Side-chain changes in a minibinder for HupH

A tryptophan, set in a helix, was the bulkiest residue of our site on HupH, a hydrogenase expression protein from Thermomonosporaceae. Facing it was a 65-residue minibinder. The structures and binding effects that follow, however plausible, were computed and never measured.

The target was: MATRRVLHVLPVAVPPPARAAFAEQLPAEIVDDDVAVEFTAPADGPLNMIDSAYERTLSDVAVLAAATGAQADGYAAVVVNSMSDSGLGALRSRLDIPVVGACQASMALAGVLGHRIGVITMWPPWHALYPSAASAAGLADRLVSVRDIGVRPDSAALLTGREDEIFPVLLDTARAAIDEDDVHVLILGSTTMHQSHRYLAEHLPIPVINPGAAAHQLVQQLLRAGLTHSRRGHPSPARPNDEFLAHLHQGR

The starting binder, our first lead, was: MKKERGEIMTLKELIEYLKEQYPEQKKILDYAIDMVEESGEDPEVDPSGFSDDELIARVLEAYIL

In silico complex, binder last:
């Protein structure tokens, strides 16, 4: 049975044996039977969260370097697994296989489901990422709310079994987005906020988008439809410098 | 001296352990230690239910949006 391999690219360096753990973002029922999900990550890149243009630029180049060879390696599609959409346009200019970014895909899906789109994210530096993805999806005027819970993401809650302590705060913030901003559809601001998705979806009267899942489902639909990004809209580089990118990805 | 992973460690102790296991991740794990020190809290964690690979993935998950 031919299995189509879909590559998810993380926005920061992750050791190879740890990458498979990120598949927890994807409920088993949304992965097609003939699709194998694989995760990769840059060899080097941002040394912290993507909180500024500096880390974003590092992540753009790092993700491009990590995934530019995906088509030659036999992958059927690429998902940029981050709400930063790191390297998305560059990968589309370089690859013919479909490339989907988590934020742009979530915005496109939200636009199908409602007129007023909101994002719930963790903390203020991340606010700047969502308007550009909405604009890239043609939905800049429909992103009406970006709210955060003021919690700097850290490892402690996940490692102490306390990740659900923020669920009530997320819910209160989401209710404010509905009541005050008239939001029709919510997007979770990080692919790693997937743990809260079921809780929020069960307690809110509007659709809640799990962005890692949304991106994966979109790329599977593109594959089923035989569609990929337009080369006219994403011109190829005249002289690709894959040697430079390989050097960056090999720099462990 | 190899540190055997105990059932209860502080978060800082766990990240130091992971730095030894994943030397290519030293710089980002140094940042993780800086964040623990900046918070002023070093909570106890129970790593016994997780492999080393699962533990470093959970540490790094905080840096992915």
């Amino acid at each position: 049975m031919a299995t189509r391999r879909v590559l998810h690219v993380l926005p920061v360096a992750v050791p190879p044996p740890a990458r498979a753990a990120f598949a927890e973002q994807l409920p088993a029922e949304i992965v097609d039977d003939d699709v194998a999900v694989e995760f990769t990550a840059p060899a080097d890149g941002p040394l912290n969260m993507i909180d500024s243009a500096y880390e974003r630029t590092l992540s753009d180049v790092a993700v491009l370097a990590a995934a530019t060879g995906a088509q030659a390696d036999g992958y059927a599609a690429v998902v940029v697994n981050s709400m930063s959409d790191s390297g998305l346009g560059a990968l589309r200019s370089r690859l013919d296989i479909p490339v989907v970014g988590a934020c742009q895909a979530s915005m496109a899906l939200a636009g199908v489901l409602g007129h007023r789109i909101g994002v719930i994210t963790m903390w203020p530096p991340w606010h700047a990422l969502y308007p550009s993805a909405a604009s890239a999806a043609g939905l800049a005027d429909r992103l009406v709310s970006v709210r955060d819970i003021g919690v700097r993401p850290d490892s402690a809650a996940l490692l102490t079994g306390r990740e659900d302590e923020i669920f009530p705060v997320l819910l209160d913030t989401a209710r404010a987005a509905i009541d005050e901003d008239d939001v029709h559809v919510l997007i979770l601001g990080s692919t790693t906020m997937h743990q809260s998705h079921r809780y929020l979806a069960e307690h809110l009267p509007i659709p809640v988008i799990n962005p890692g899942a949304a991106a994966h489902q979109l790329v599977q639909q593109l594959l089923r439809a035989g569609l990929t990004h337009s080369r006219r809209g994403h011109p190829s580089p005249a002289r690709p410098n894959d040697e430079f990118l390989a050097h960056l990805h090999q720099g462990r | 001296m190899k540190k055997e992973r105990g059932e209860i460690m502080t978060l800082k102790e766990l990240i130091e352990y992971l730095k030894e296991q994943y030397p290519e991740q030293k710089k980002i794990l140094d940042y993780a230690i800086d964040m623990v020190e900046e918070s002023g809290e070093d909570p106890e964690v129970d790593p016994s239910g997780f492999s080393d690979d699962e533990l470093i993935a959970r540490v790094l998950e905080a840096y992915i949006l």

We began with Gln25→Trp, in a binder loop: a worse binder, by prediction. Glutamine had rested against the target's Pro15. The tryptophan variant could not be placed reliably, so the cause remained uncertain.

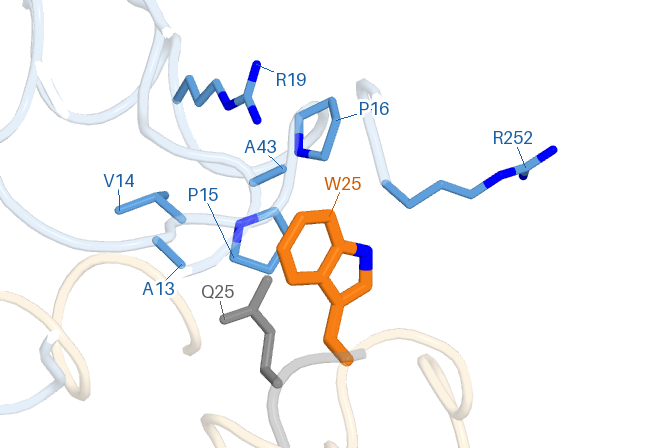
Gln25→Trp near target Ala13, Val14 and Pro15, with the old side chain gray, the new one orange and target residues blue. In every panel, a dashed line is a polar contact in that particular model; the text counts only contacts that most of the models share.

The binder carrying Met35→Ser, in helix 2, roughly matched the current lead in predicted binding. Methionine had lain against the target's Arg152, which serine hardly reached. Binder Tyr31 gained a hydrogen bond to that arginine, perhaps compensating. Methionine stayed.

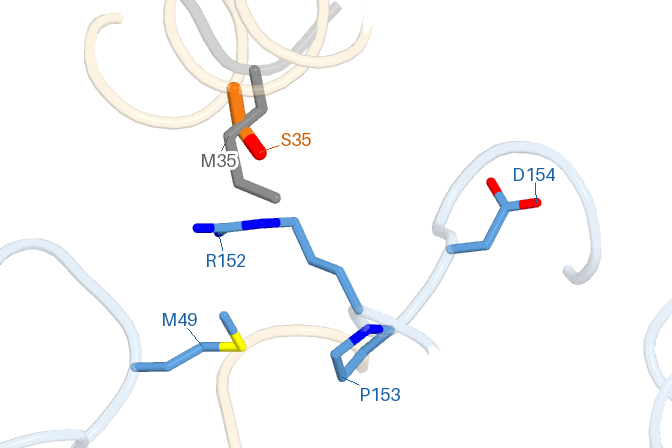
Met35→Ser beside target Arg152 and Asp154.

The Ile28→Gln variant, also in helix 2, was predicted to bind better. Isoleucine had packed against the target's Leu47. Glutamine kept that contact and added a hydrogen bond to the backbone of target Ala13. A hydrocarbon side chain cannot make that bond, which probably explained the gain. This became the current lead.

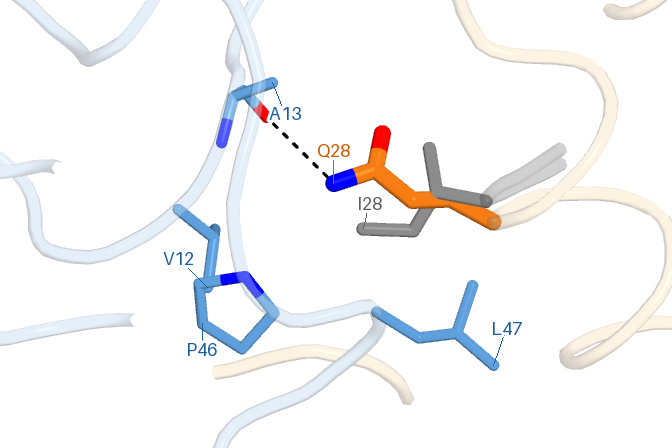
Ile28→Gln with target Ala13 and Leu47.

With Leu11→Val, in helix 1, the binder was expected to hold about as tightly as the current lead. Leucine had only grazed the target's Leu159, while valine packed against it. Other contacts came and went with no net benefit, and leucine stayed.

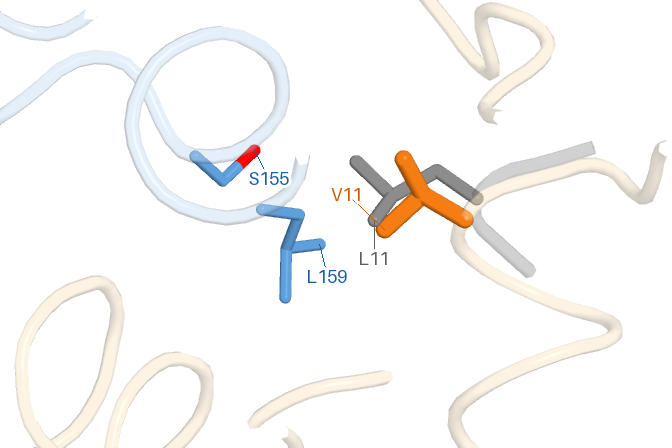
Leu11→Val near target Ser155 and Leu159.

Next came Ile56→Glu, in helix 3: a far worse binder, as computed. Isoleucine had covered the target's Pro15, and the variant had no dependable bound arrangement. A charged carboxylate probably made a poor partner for proline's nonpolar ring.

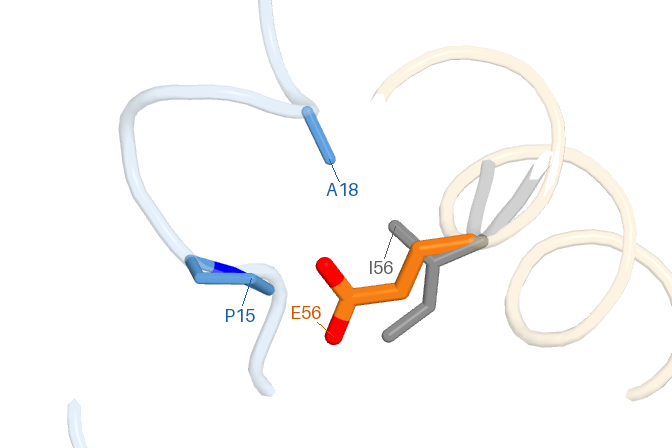
Ile56→Glu beside target Pro15 and Ala18.

Carrying Tyr63→Leu, in helix 3, the binder about equalled the current lead in modelled binding. Tyrosine's hydrogen bond to target Ser155 gave way to packing against target Asn48 and a backbone hydrogen bond with target Met49. It looked like an even trade and was not kept.

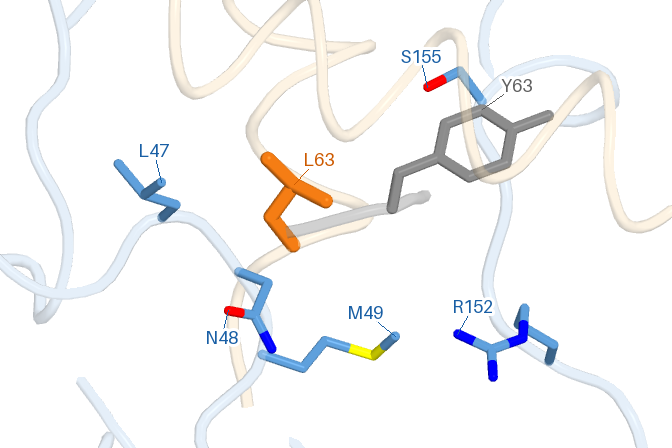
Tyr63→Leu with target Asn48, Met49 and Ser155.

The Ala57→Ile variant was predicted to bind far worse. From helix 3, alanine had touched the target's Phe22, and isoleucine reached its Ala18 and Ala21 as well. But binder Glu61 lost contact with Phe22, suggesting that the extra bulk disturbed a close fit between helices.

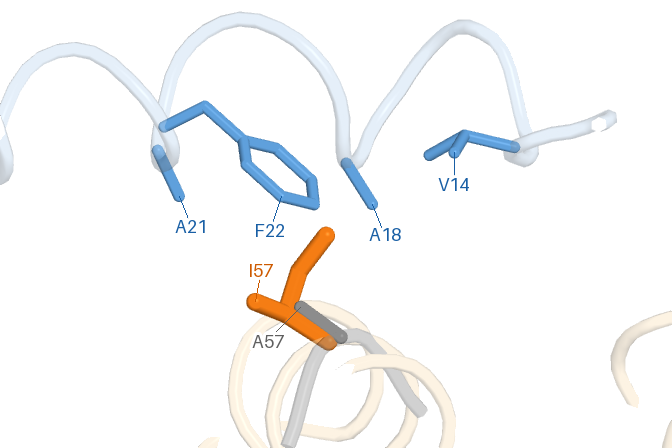
Ala57→Ile facing target Ala18, Ala21 and Phe22.

Glu61→Arg, in the same helix, was expected to tighten binding. Glutamate had packed against target Phe22 and Thr192. Arginine retained the Phe22 contact and formed a salt bridge with target Glu163, so reversing the charge plausibly suited this acidic neighbour. Arg61 joined Gln28 in the current lead.

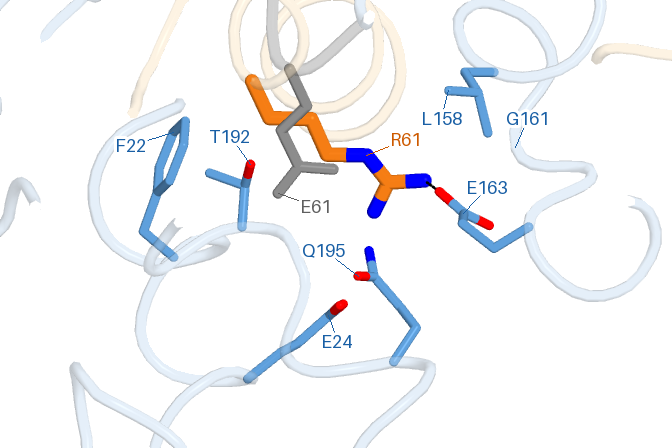
Glu61→Arg with target Phe22, Glu163 and Thr192.

Then Tyr63→Leu returned on this new background: a worse binder, by prediction. Here tyrosine had lain against target Asn48 and Asp154, whereas leucine touched target Val12 and Asn48. Losing the reach to Asp154 may have mattered. The cost of this mutation apparently depended on its surroundings.

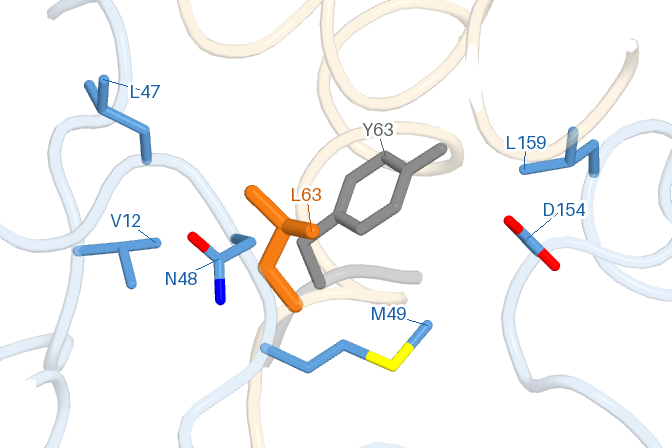
Tyr63→Leu among target Val12, Asn48 and Asp154.

The binder with Ile64→Trp, in its tail, fell far short of the current lead in computed binding. Isoleucine had nestled among target Pro11, Val12, Phe22 and Thr192, its backbone hydrogen-bonded to target Ser190 and Thr192. Tryptophan kept the packing but lost those bonds, probably because its large ring displaced the tail.

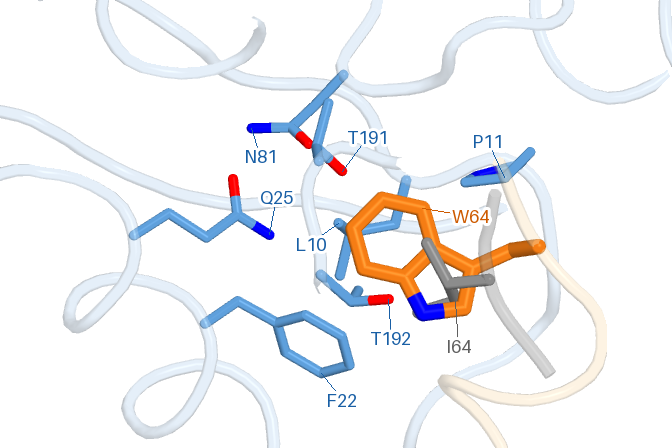
Ile64→Trp among target Pro11, Phe22 and Thr192.

The Leu65→Thr variant, altered at the binder's C-terminus, was predicted to bind better. Leucine had packed against target Met83, Ser84, Trp126 and Leu129, with backbone bonds to target Ser190 and Thr191. Threonine kept those bonds and the Trp126 and Leu129 contacts, adding a hydrogen bond to target Ser82 and a backbone bond with Met83. A small side chain with both a hydroxyl and a methyl seemed to suit this partly polar pocket. Thr65 was carried forward.

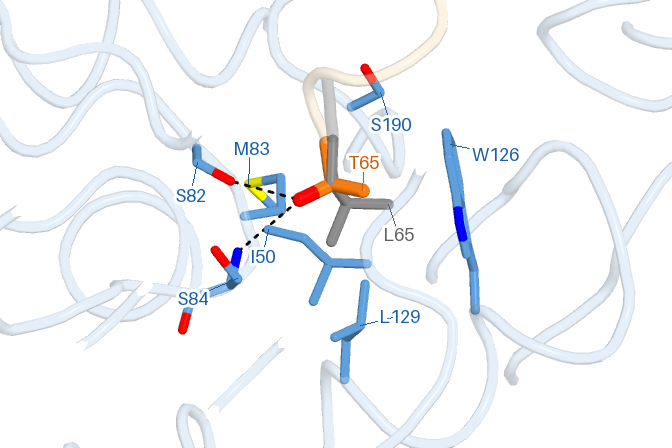
Leu65→Thr with target Ser82, Met83, Trp126 and Leu129.

Tried again, Leu11→Val was expected to bind more weakly than the current lead. By now leucine touched target Ala156, Leu159 and Thr160, and the shorter valine reached only Ala156. Shortening this side chain apparently cost something once it had real packing to lose.

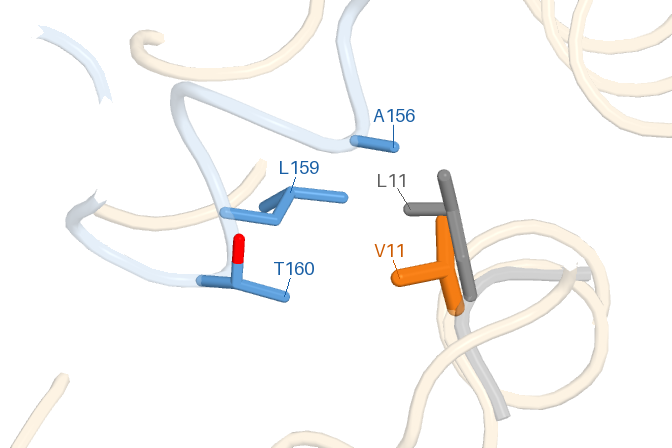
Leu11→Val near target Ala156, Leu159 and Thr160.

Gln25→Met followed: a worse binder, as modelled. Methionine kept glutamine's contact with target Pro15 and added one with target Ala13. However, binder Gln28 lost its hydrogen bond to that alanine, which may have outweighed the added packing.

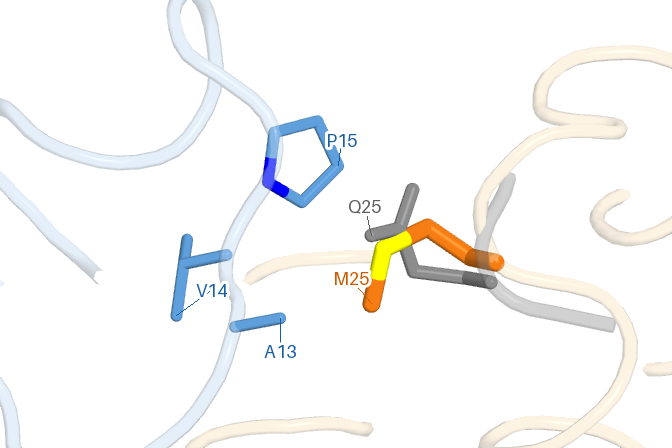
Gln25→Met beside target Ala13 and Pro15.

The binder carrying Arg61→Tyr underperformed the current lead in predicted binding. Tyrosine still lay against target Phe22 and Thr192, and reached target His194. It gave up arginine's salt bridge to target Glu163 and hydrogen bond to the backbone of target Leu158, suggesting that packing could not replace those polar links.

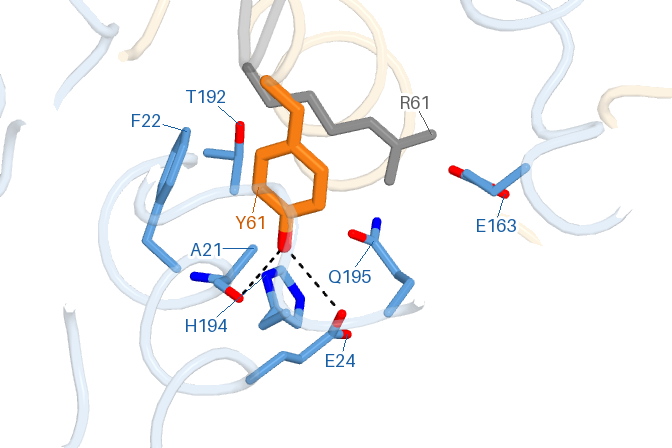
Arg61→Tyr with target Phe22, Glu163 and His194.

The Glu41→Arg variant, in a binder loop, was computed to bind far worse. Glutamate had scarcely met target Ala156, while arginine formed a salt bridge with target Asp154. Meanwhile binder Met35 lost Asp154, Tyr31 lost its bond to target Arg152, and binder Leu11 left target Thr160. The new bridge may have come at their expense.

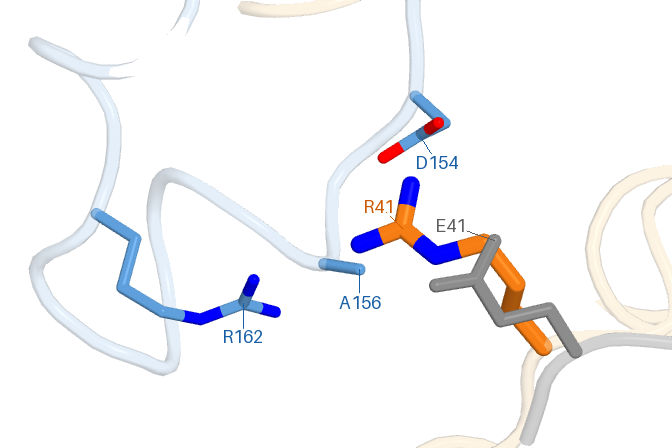
Glu41→Arg near target Asp154 and Ala156.

Val59→Trp, in helix 3, was expected to weaken binding greatly. Valine had just brushed target Leu159, and tryptophan packed against it. Yet binder Leu11, Tyr31 and Met35 lost the same contacts as in the preceding variant, as though the ring had pushed this stretch of the target away.

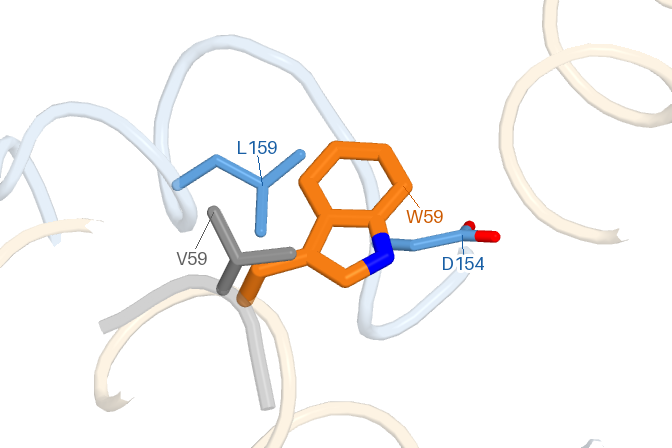
Val59→Trp beside target Asp154 and Leu159.

One turn along came Ala62→Ile: a far worse binder, by prediction. Alanine had fitted against target Pro153 and Asp154, while isoleucine kept only Pro153. Those same contacts of binder Leu11, Tyr31 and Met35 disappeared despite gains elsewhere, so there was probably too little room for a branched side chain.

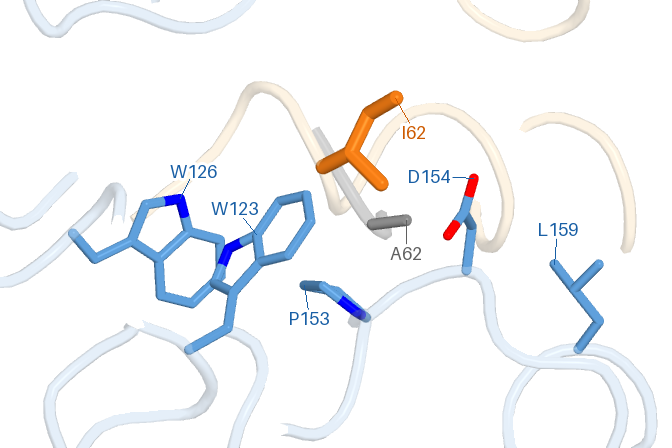
Ala62→Ile with target Pro153 and Asp154.

With Ile15→Met, in helix 1, the binder roughly matched the current lead in predicted binding. Both side chains only skimmed target Leu159, so the position appeared peripheral, and isoleucine stayed.

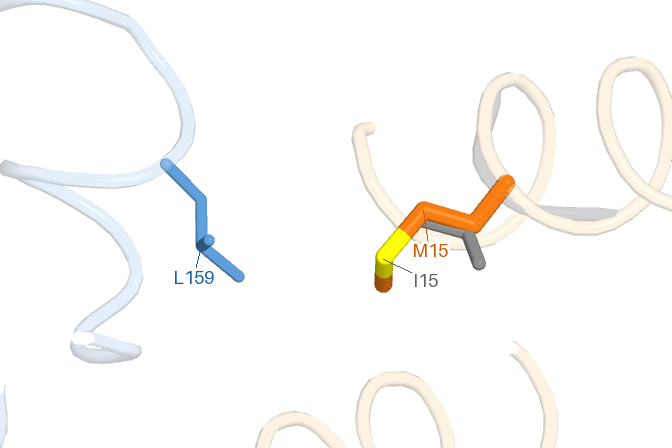
Ile15→Met near target Leu159.

The best design overall combined Ile28→Gln, Glu61→Arg and Leu65→Thr. It was predicted to bind far better than the start, with a confidently modelled interface.

Its sequence was: MKKERGEIMTLKELIEYLKEQYPEQKKQLDYAIDMVEESGEDPEVDPSGFSDDELIARVLRAYIT

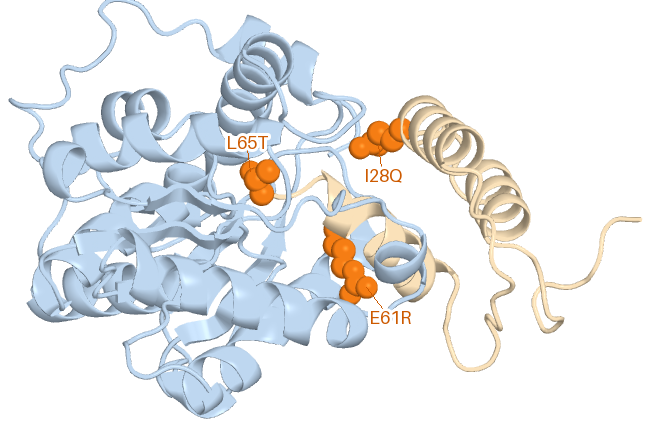
The whole final complex, with the target pale blue, the binder pale orange and the mutated side chains as orange spheres.

So what did HupH want from a binder? The predictions favored an interface carried by helix 3 and the tail, with support from the other helices. Three binder positions benefited from side chains that could both pack and make a polar link: Gln28 to the target's Ala13 backbone, Arg61 to its Glu163, and Thr65 to its Ser82, beside Trp126.

They also favored keeping the binder's hydrophobic Ile56 against target Pro15, and its Ile64, which fitted while preserving the tail's backbone bonds. Binder Gln25 fared better than either replacement, and Leu11 and Tyr63 were preferred in the later leads. The changes to avoid were negative charge at binder position 56, arginine at 41, and added bulk at 57, 59, 62 or 64. In these predictions, a new contact tended to help when it left the neighbouring fit largely intact.